# Tuning a nanobody against a hemerythrin-like protein

The target is a hemerythrin-like domain-containing protein from Rhodospirillales.

Target sequence: MPVLQWDDGLNVGVGFMDADHVVAAEQINGLADAADAAQRASLLAAFIDHCRHHFAREEGLMEKTGFFALGCHRGEHQRVLSELADVQAKLAAGESVDSYFRDDLPNWLMIHRNTMDAITAEFARSAGYTE

Starting nanobody: QLQLVETGGGLVKPGGSLRLSCVVSGFISNEYFMAWVRQAPGKELEWVSSIIQPFGYEYYEDSVKGRFTISTDNAKNTLYLQMSSLKPEDTAVYYCARFGEVEKNDYRLHWGQGTQVTVSS

Folding the sequences together gives this model.
């Protein structure tokens, strides 16, 4: 069973965010189910790259719409990227990281979506963003 | 449904301290984003600090880092802002804010009534 079951009920209503979240969920499920450390390392690099791209787009949206809590949302983006880099180093050193990918990261995505992404999307729509 | 009530504002001299409280009532999820936002006279809303639970991650606007501390007491459904080394430029109405529950089709940011903080000699 996948650690994340992502469906349209989890959409925040901004097209690029919703599309990027589907990809992120699929990548997290792949990370949780990786067959070996080499596969997990490759998937983690791709996930980190996806996160950098996705976060840049969200932050651009927040700047364009004047979102009052941009600093908080950007700060969380930087925190999780730093955390992922730390986990990447642990994986390369042969340390166990299974619980991170099965529990911590999926939980982070759900809470991040339920809180910061949802309010960012709602604020953007209230400011006239329609895509 | 969600209601937020701020208390703890007042008049304080520069360098002084205050602790703001925000009591939350109504439906309460254990996953939430809450923030302190302030508005000085004639100015736009300015984000001050926020916290994401259950992770406990705290965020601060640059001008308050090291002077303000956000915290929660989940048993009392209360958000706090401990303010120290207060400056005249901290004078504002301070609002507590909480995002509604998306699973209940509540896409609004819920606000309290605000509490006045005045830092003056």

All structures and binding effects here are computed, and only experiments could confirm them.

## The CDR2 rim and the CDR3 contact

Round 1 makes Y57R in the nanobody's CDR2 (numbering is sequential along each chain, not an antibody scheme). The tyrosine lies against target R79 and hydrogen-bonds to it. The variant is a poorer predicted binder, so the starting design remains the baseline. No reliable binding pose emerges, plausibly because the new arginine faces another positive charge.

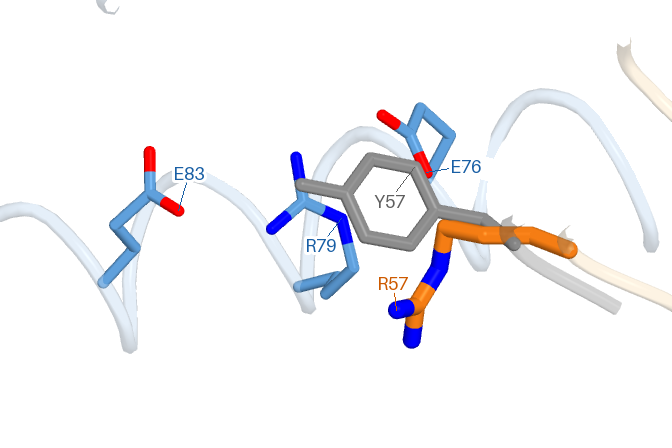
Y57R near target E76, R79 and E83, with the old side chain in gray, the new one in orange and target residues in blue. Dashes in these pictures mark polar contacts in a single prediction; the discussion ignores those that don't recur across predictions.

Round 2 combines F33N+F99V+Y107K. F33 in CDR1 rests on target C72, T115 and M116. In CDR3, F99 meets target A118 and I119, while Y107 grazes target E122 and R125. The result is a far poorer predicted binder that cannot be placed with confidence. Losing two rings from a largely nonpolar patch is a likely cause, though the three effects cannot be separated.

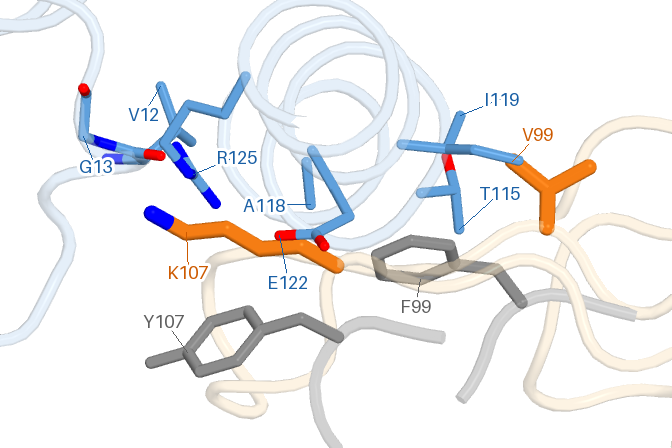
Y107K and F99V, overlaid on the earlier pose, near target A118, I119, E122 and R125.

Round 3 tests F99I alone, replacing the ring that sits on target A118 and I119. This is a better predicted binder and becomes the baseline. I99 keeps both contacts and adds target T115, suggesting that a branched hydrophobic side chain fits this helix face well.

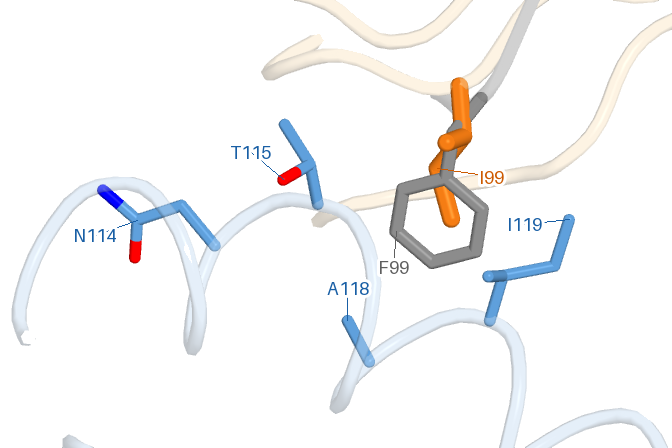
F99I beside target T115, A118 and I119.

Round 4 makes F55L+E58I+I99F. In CDR2, F55 touches target W108 and I111, and E58 has no lasting contact; I99 meets target T115, A118 and I119. The combination gives a poorer predicted binder. L55 retains both partners and I58 gains none, but F99 reaches only target I119. Binder E31 also loses target I111, and binder I52 loses target E76. Undoing F99I may account for part of the decline.

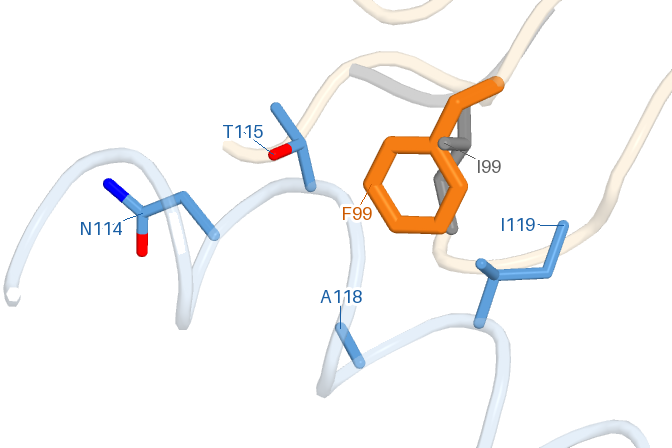
I99F beside target T115, A118 and I119.

Round 5 isolates F55L, at the ring that covers target W108 and I111. It too yields a poorer predicted binder. L55 holds only I111, binder I52 trades target E76 for T115, and binder I99 loses target T115. In this setting, the smaller leucine seems to span the hydrophobic pair less fully.

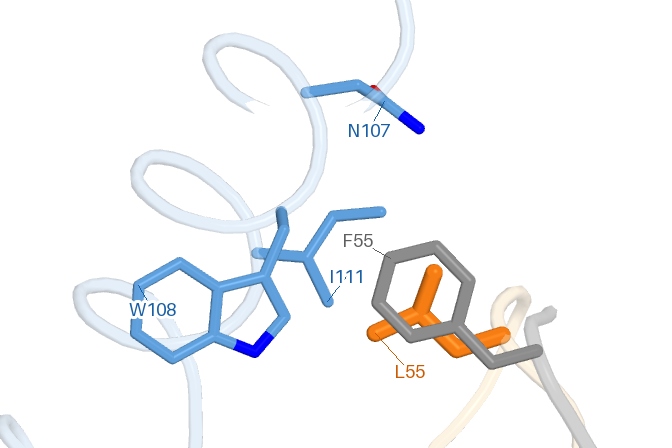
F55L beside target N107, W108 and I111.

## CDR1 and the middle of the interface

Round 6 introduces Y32W+S50I+Y57E. Y32 in CDR1 brushes target T115, S50 in CDR2 sits against target C72, and Y57 bonds to target R79. A far poorer predicted binder results, with no dependable pose. Isoleucine may crowd the space that serine occupies, and glutamate may be repelled by target E76, but neither is tested alone.

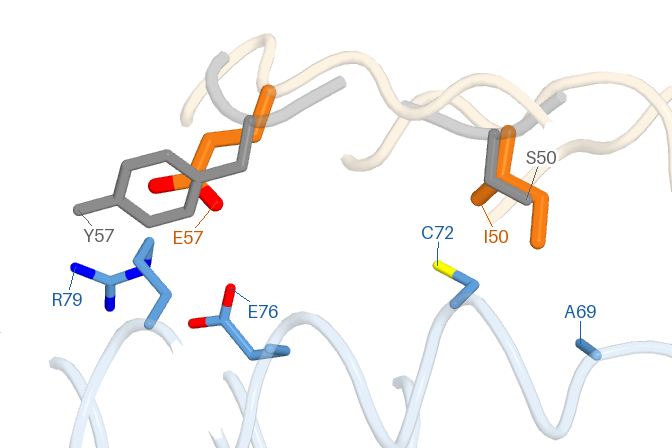
Y57E and S50I near target C72, E76 and R79.

Round 7 makes E31M in CDR1, where the glutamate leans on target I111. The methionine variant is a poorer predicted binder. M31 still touches I111, while binder I52 loses target E76. Matching a nonpolar neighbor with a nonpolar side chain brings no benefit here, and the contacts do little to explain why.

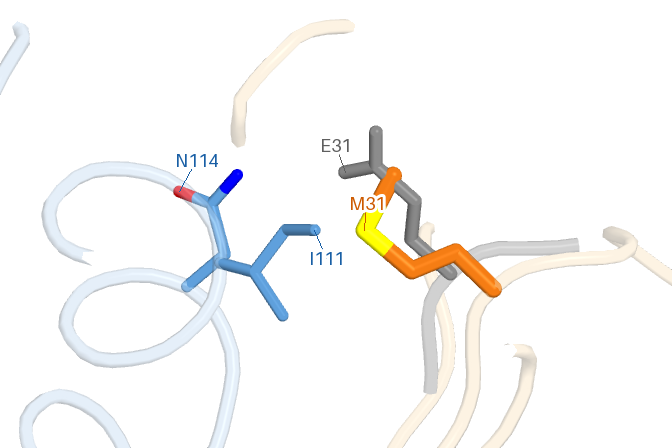
E31M beside target I111 and N114.

Round 8 applies F33R+I52W+N105L. In this baseline, F33 contacts target C72, T115, M116 and I119, and I52 in CDR2 contacts target E76 and M116. N105 in CDR3 only skims target G9 and L10. Together the mutations make a much poorer predicted binder, whose placement is uncertain. Burying a charge at 33 and forcing a large ring into 52 could each disrupt the central packing.

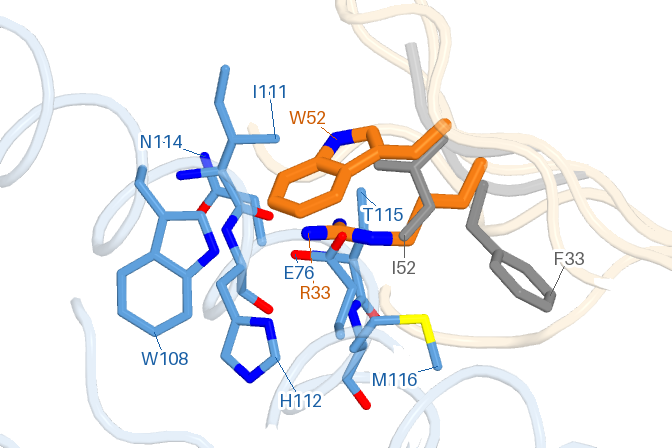
F33R and I52W, overlaid on the earlier pose, near target E76, I111, T115 and M116.

Round 9 alters CDR2 with I52W+P54M+F55I. I52 lies against target E76 and M116, P54 against target I111, and F55 against target W108 and I111. This is also a far poorer predicted binder without a trustworthy pose. It shares I52W with round 8, which casts suspicion on bulk at 52, although removing the proline may also loosen the loop.

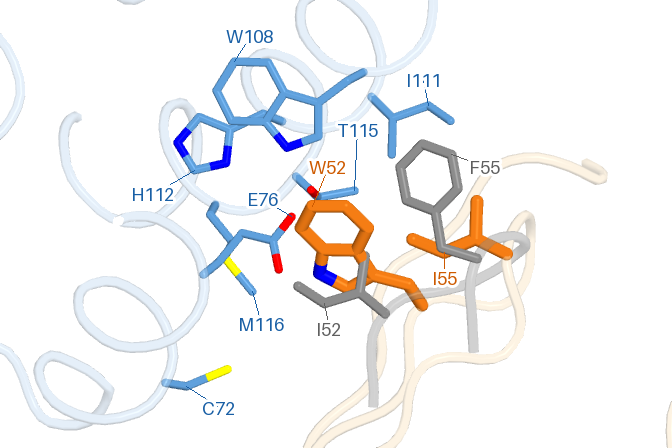
I52W and F55I near target E76, W108, I111 and M116.

## Around target F68 and I119

Round 10 pairs F33M+L109N. F33 spans target C72, T115, M116 and I119, while L109 in CDR3 bridges target F68 and I119. The pair produces a poorer predicted binder. M33 keeps only T115 and M116, and N109 only I119. Binder Y59 gains target M116, but binder S50 and I52 lose target C72 and E76, respectively. Thinner hydrophobic coverage is the probable cost.

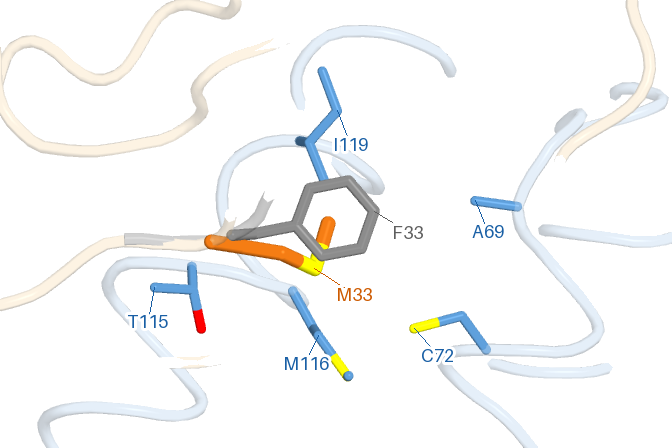
F33M among target C72, T115, M116 and I119.

Round 11 makes L109E, changing only the leucine between target F68 and I119. The outcome is a far poorer predicted binder, and no convincing complex forms in the model. A carboxylate is costly to remove from water, and these nonpolar neighbors presumably offer nothing in return. That would also fit the milder loss with neutral asparagine in round 10.

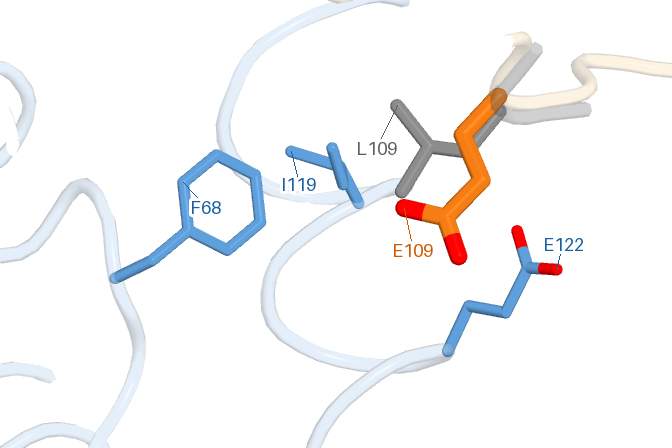
L109E beside target F68, I119 and E122.

## CDR2 between the target helices

Round 12 tries I52F+P54V+F55Y. I52 touches target E76 and M116, P54 touches target I111, and F55 touches target W108 and I111. The variant is a far poorer predicted binder. F52 adds target I111 and T115, yet V54 scarcely reaches I111 and Y55 loses W108. Binder F33 and L109 also lose target I119 and F68, respectively. Extra contact at one position may come at the expense of the surrounding fit.

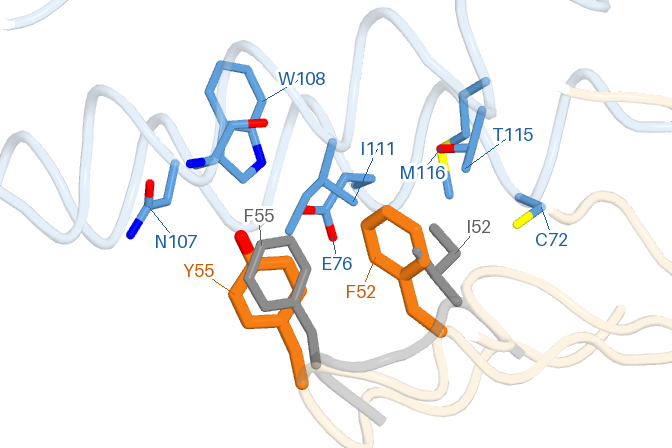
I52F and F55Y near target E76, W108, I111, T115 and M116.

Round 13 makes E31V+Y32T+Y57W. E31 rests on target I111, Y32 lightly meets target T115, and Y57 hydrogen-bonds to target R79. These changes leave a poorer predicted binder. V31 only grazes T115, T32 has no stable partner, and W57 moves from R79 to target W108. Binder Y59 gains target M116, but binder I52, P54 and F55 lose target E76, I111 and W108, respectively. The larger ring may be displacing its CDR2 neighbors.

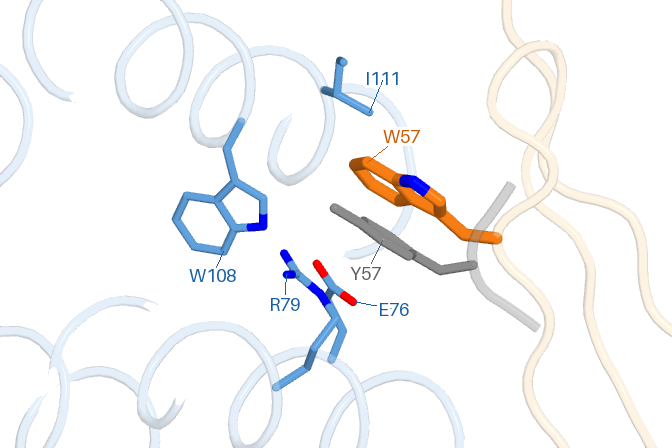
Y57W near target E76, R79, W108 and I111.

Round 14 combines S50Y+I52R+Y57E. S50 adjoins target C72, I52 adjoins target E76 and M116, and Y57 engages target R79. The design is a much poorer predicted binder and finds no well-defined pose. A bulky ring and two new charges probably overload a closely packed surface, with no single culprit identifiable.

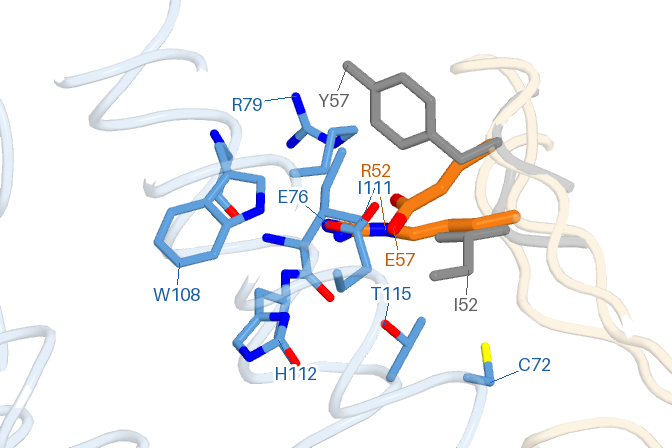
I52R and Y57E, overlaid on the earlier pose, near target E76, R79, W108 and H112.

Round 15 tests I52V, trimming one carbon from the side chain that meets target E76 and M116. Even this small change gives a poorer predicted binder. V52 makes only glancing contact with target I111, T115 and M116. Binder Y57 loses its hydrogen bond to target R79, binder Y59 swaps target G75 for M116, and binder L109 loses target F68. With larger replacements also appearing only in poorer variants, isoleucine seems well sized for this space.

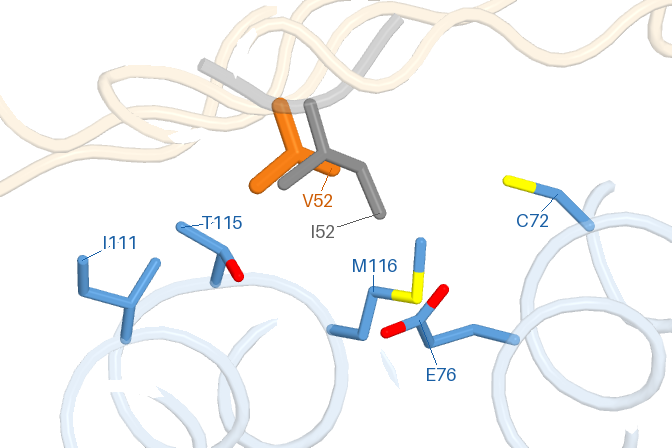
I52V among target E76, I111, T115 and M116.

## CDR3 and the outer part of CDR2

Round 16 makes I99F+K104E in CDR3. I99 contacts target T115, A118 and I119, while K104 has no persistent partner. The variant is a better predicted binder, and both mutations enter the baseline. F99 touches the same residues as I99, E104 stays free of the target, and binder F33 exchanges target T115 for F68.

With F99 restored, this design differs from the start only by K104E, which points to position 104 as the source of the gain. Direct contacts do not explain it; altered charge or loop shape might.

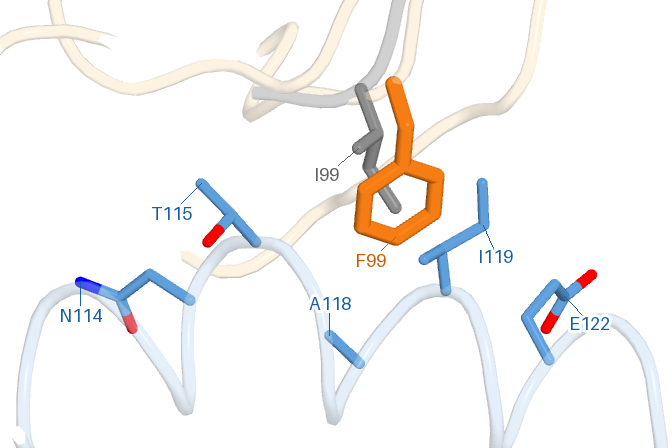
I99F beside target T115, A118, I119 and E122.

Round 17 introduces Y57D+Y59L in CDR2. Y57 bonds to target R79, and Y59 lies across target C72, G75 and E76, hydrogen-bonding to E76. What emerges is a far poorer predicted binder. D57 forms a salt bridge with R79 but sits close to the negatively charged E76. L59 keeps only C72, which binder I52 no longer touches. The salt bridge apparently cannot repay the repulsion and the loss of both tyrosines.

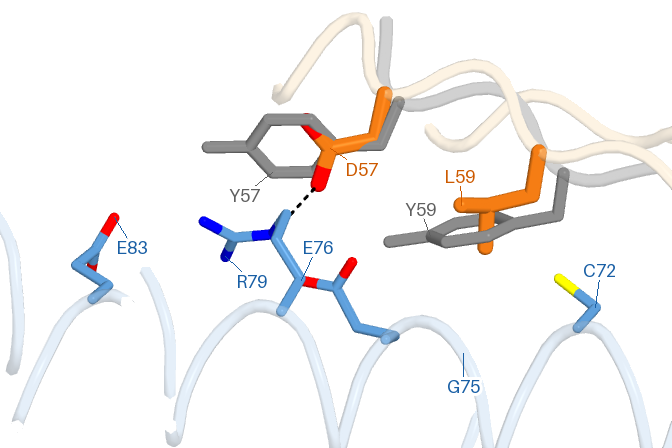
Y59L and Y57D near target C72, G75, E76 and R79.

Round 18 applies F55L+E58I+E104P. F55 covers target W108 and I111, while neither E58 nor E104 holds a consistent contact. This is a better predicted binder and becomes the baseline. L55 preserves both contacts, and I58 and P104 make no lasting ones, so the contacts leave the gain unexplained.

Earlier variants help. F55L alone is unfavorable in round 5, and the poorer variant of round 4 differs from this one only in having lysine at 104. Proline is therefore favored over lysine here, perhaps because it restrains CDR3 in a useful shape.

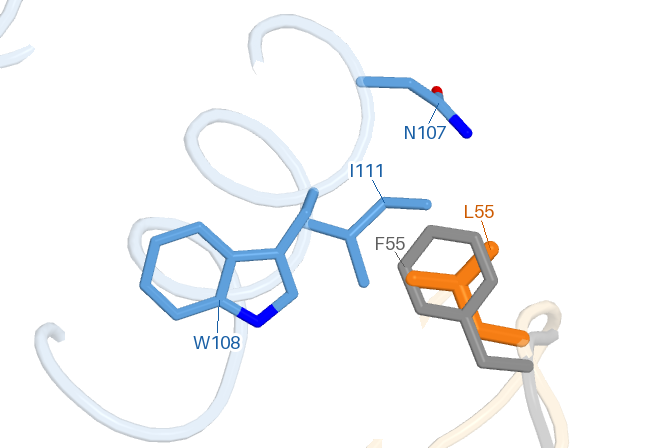
F55L next to target N107, W108 and I111.

## The whole interface

The round 18 design is the best overall. It carries F55L+E58I+K104P relative to the start and is a far better predicted binder than that design.

Final nanobody: QLQLVETGGGLVKPGGSLRLSCVVSGFISNEYFMAWVRQAPGKELEWVSSIIQPLGYIYYEDSVKGRFTISTDNAKNTLYLQMSSLKPEDTAVYYCARFGEVEPNDYRLHWGQGTQVTVSS

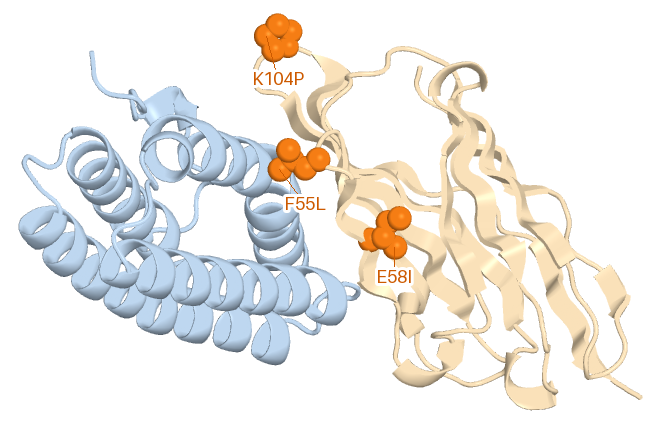
The final complex, with the target in pale blue, the binder in pale orange and the side chains that differ from the start as orange spheres.

The predictions favor a hydrophobic center. Binder F33 covers target F68, A69, C72, M116 and I119, and binder L109 bridges F68 and I119. The nanobody's framework adds V37 and W111 on target F68 and W47 around target C72, although these are never varied. Binder position 99 accepts phenylalanine or isoleucine against target T115, A118 and I119, with isoleucine ahead in the only direct comparison.

In CDR2, the models favor a small residue at 50, isoleucine at 52, and P54 with phenylalanine or leucine at 55 facing the target's W108 and I111 patch. Tyrosines at 57 and 59 supply both packing and hydrogen bonds to target R79 and E76. The evidence for 50, 54 and 59 comes only from combined mutations. Away from the direct contacts, glutamate or proline is preferred to lysine at binder position 104.

The predictions argue against charged or polar side chains at 33 and 109, extra bulk at 50 and 52, shortening I52, and either charge at 57, where the target presents an acid and a base side by side.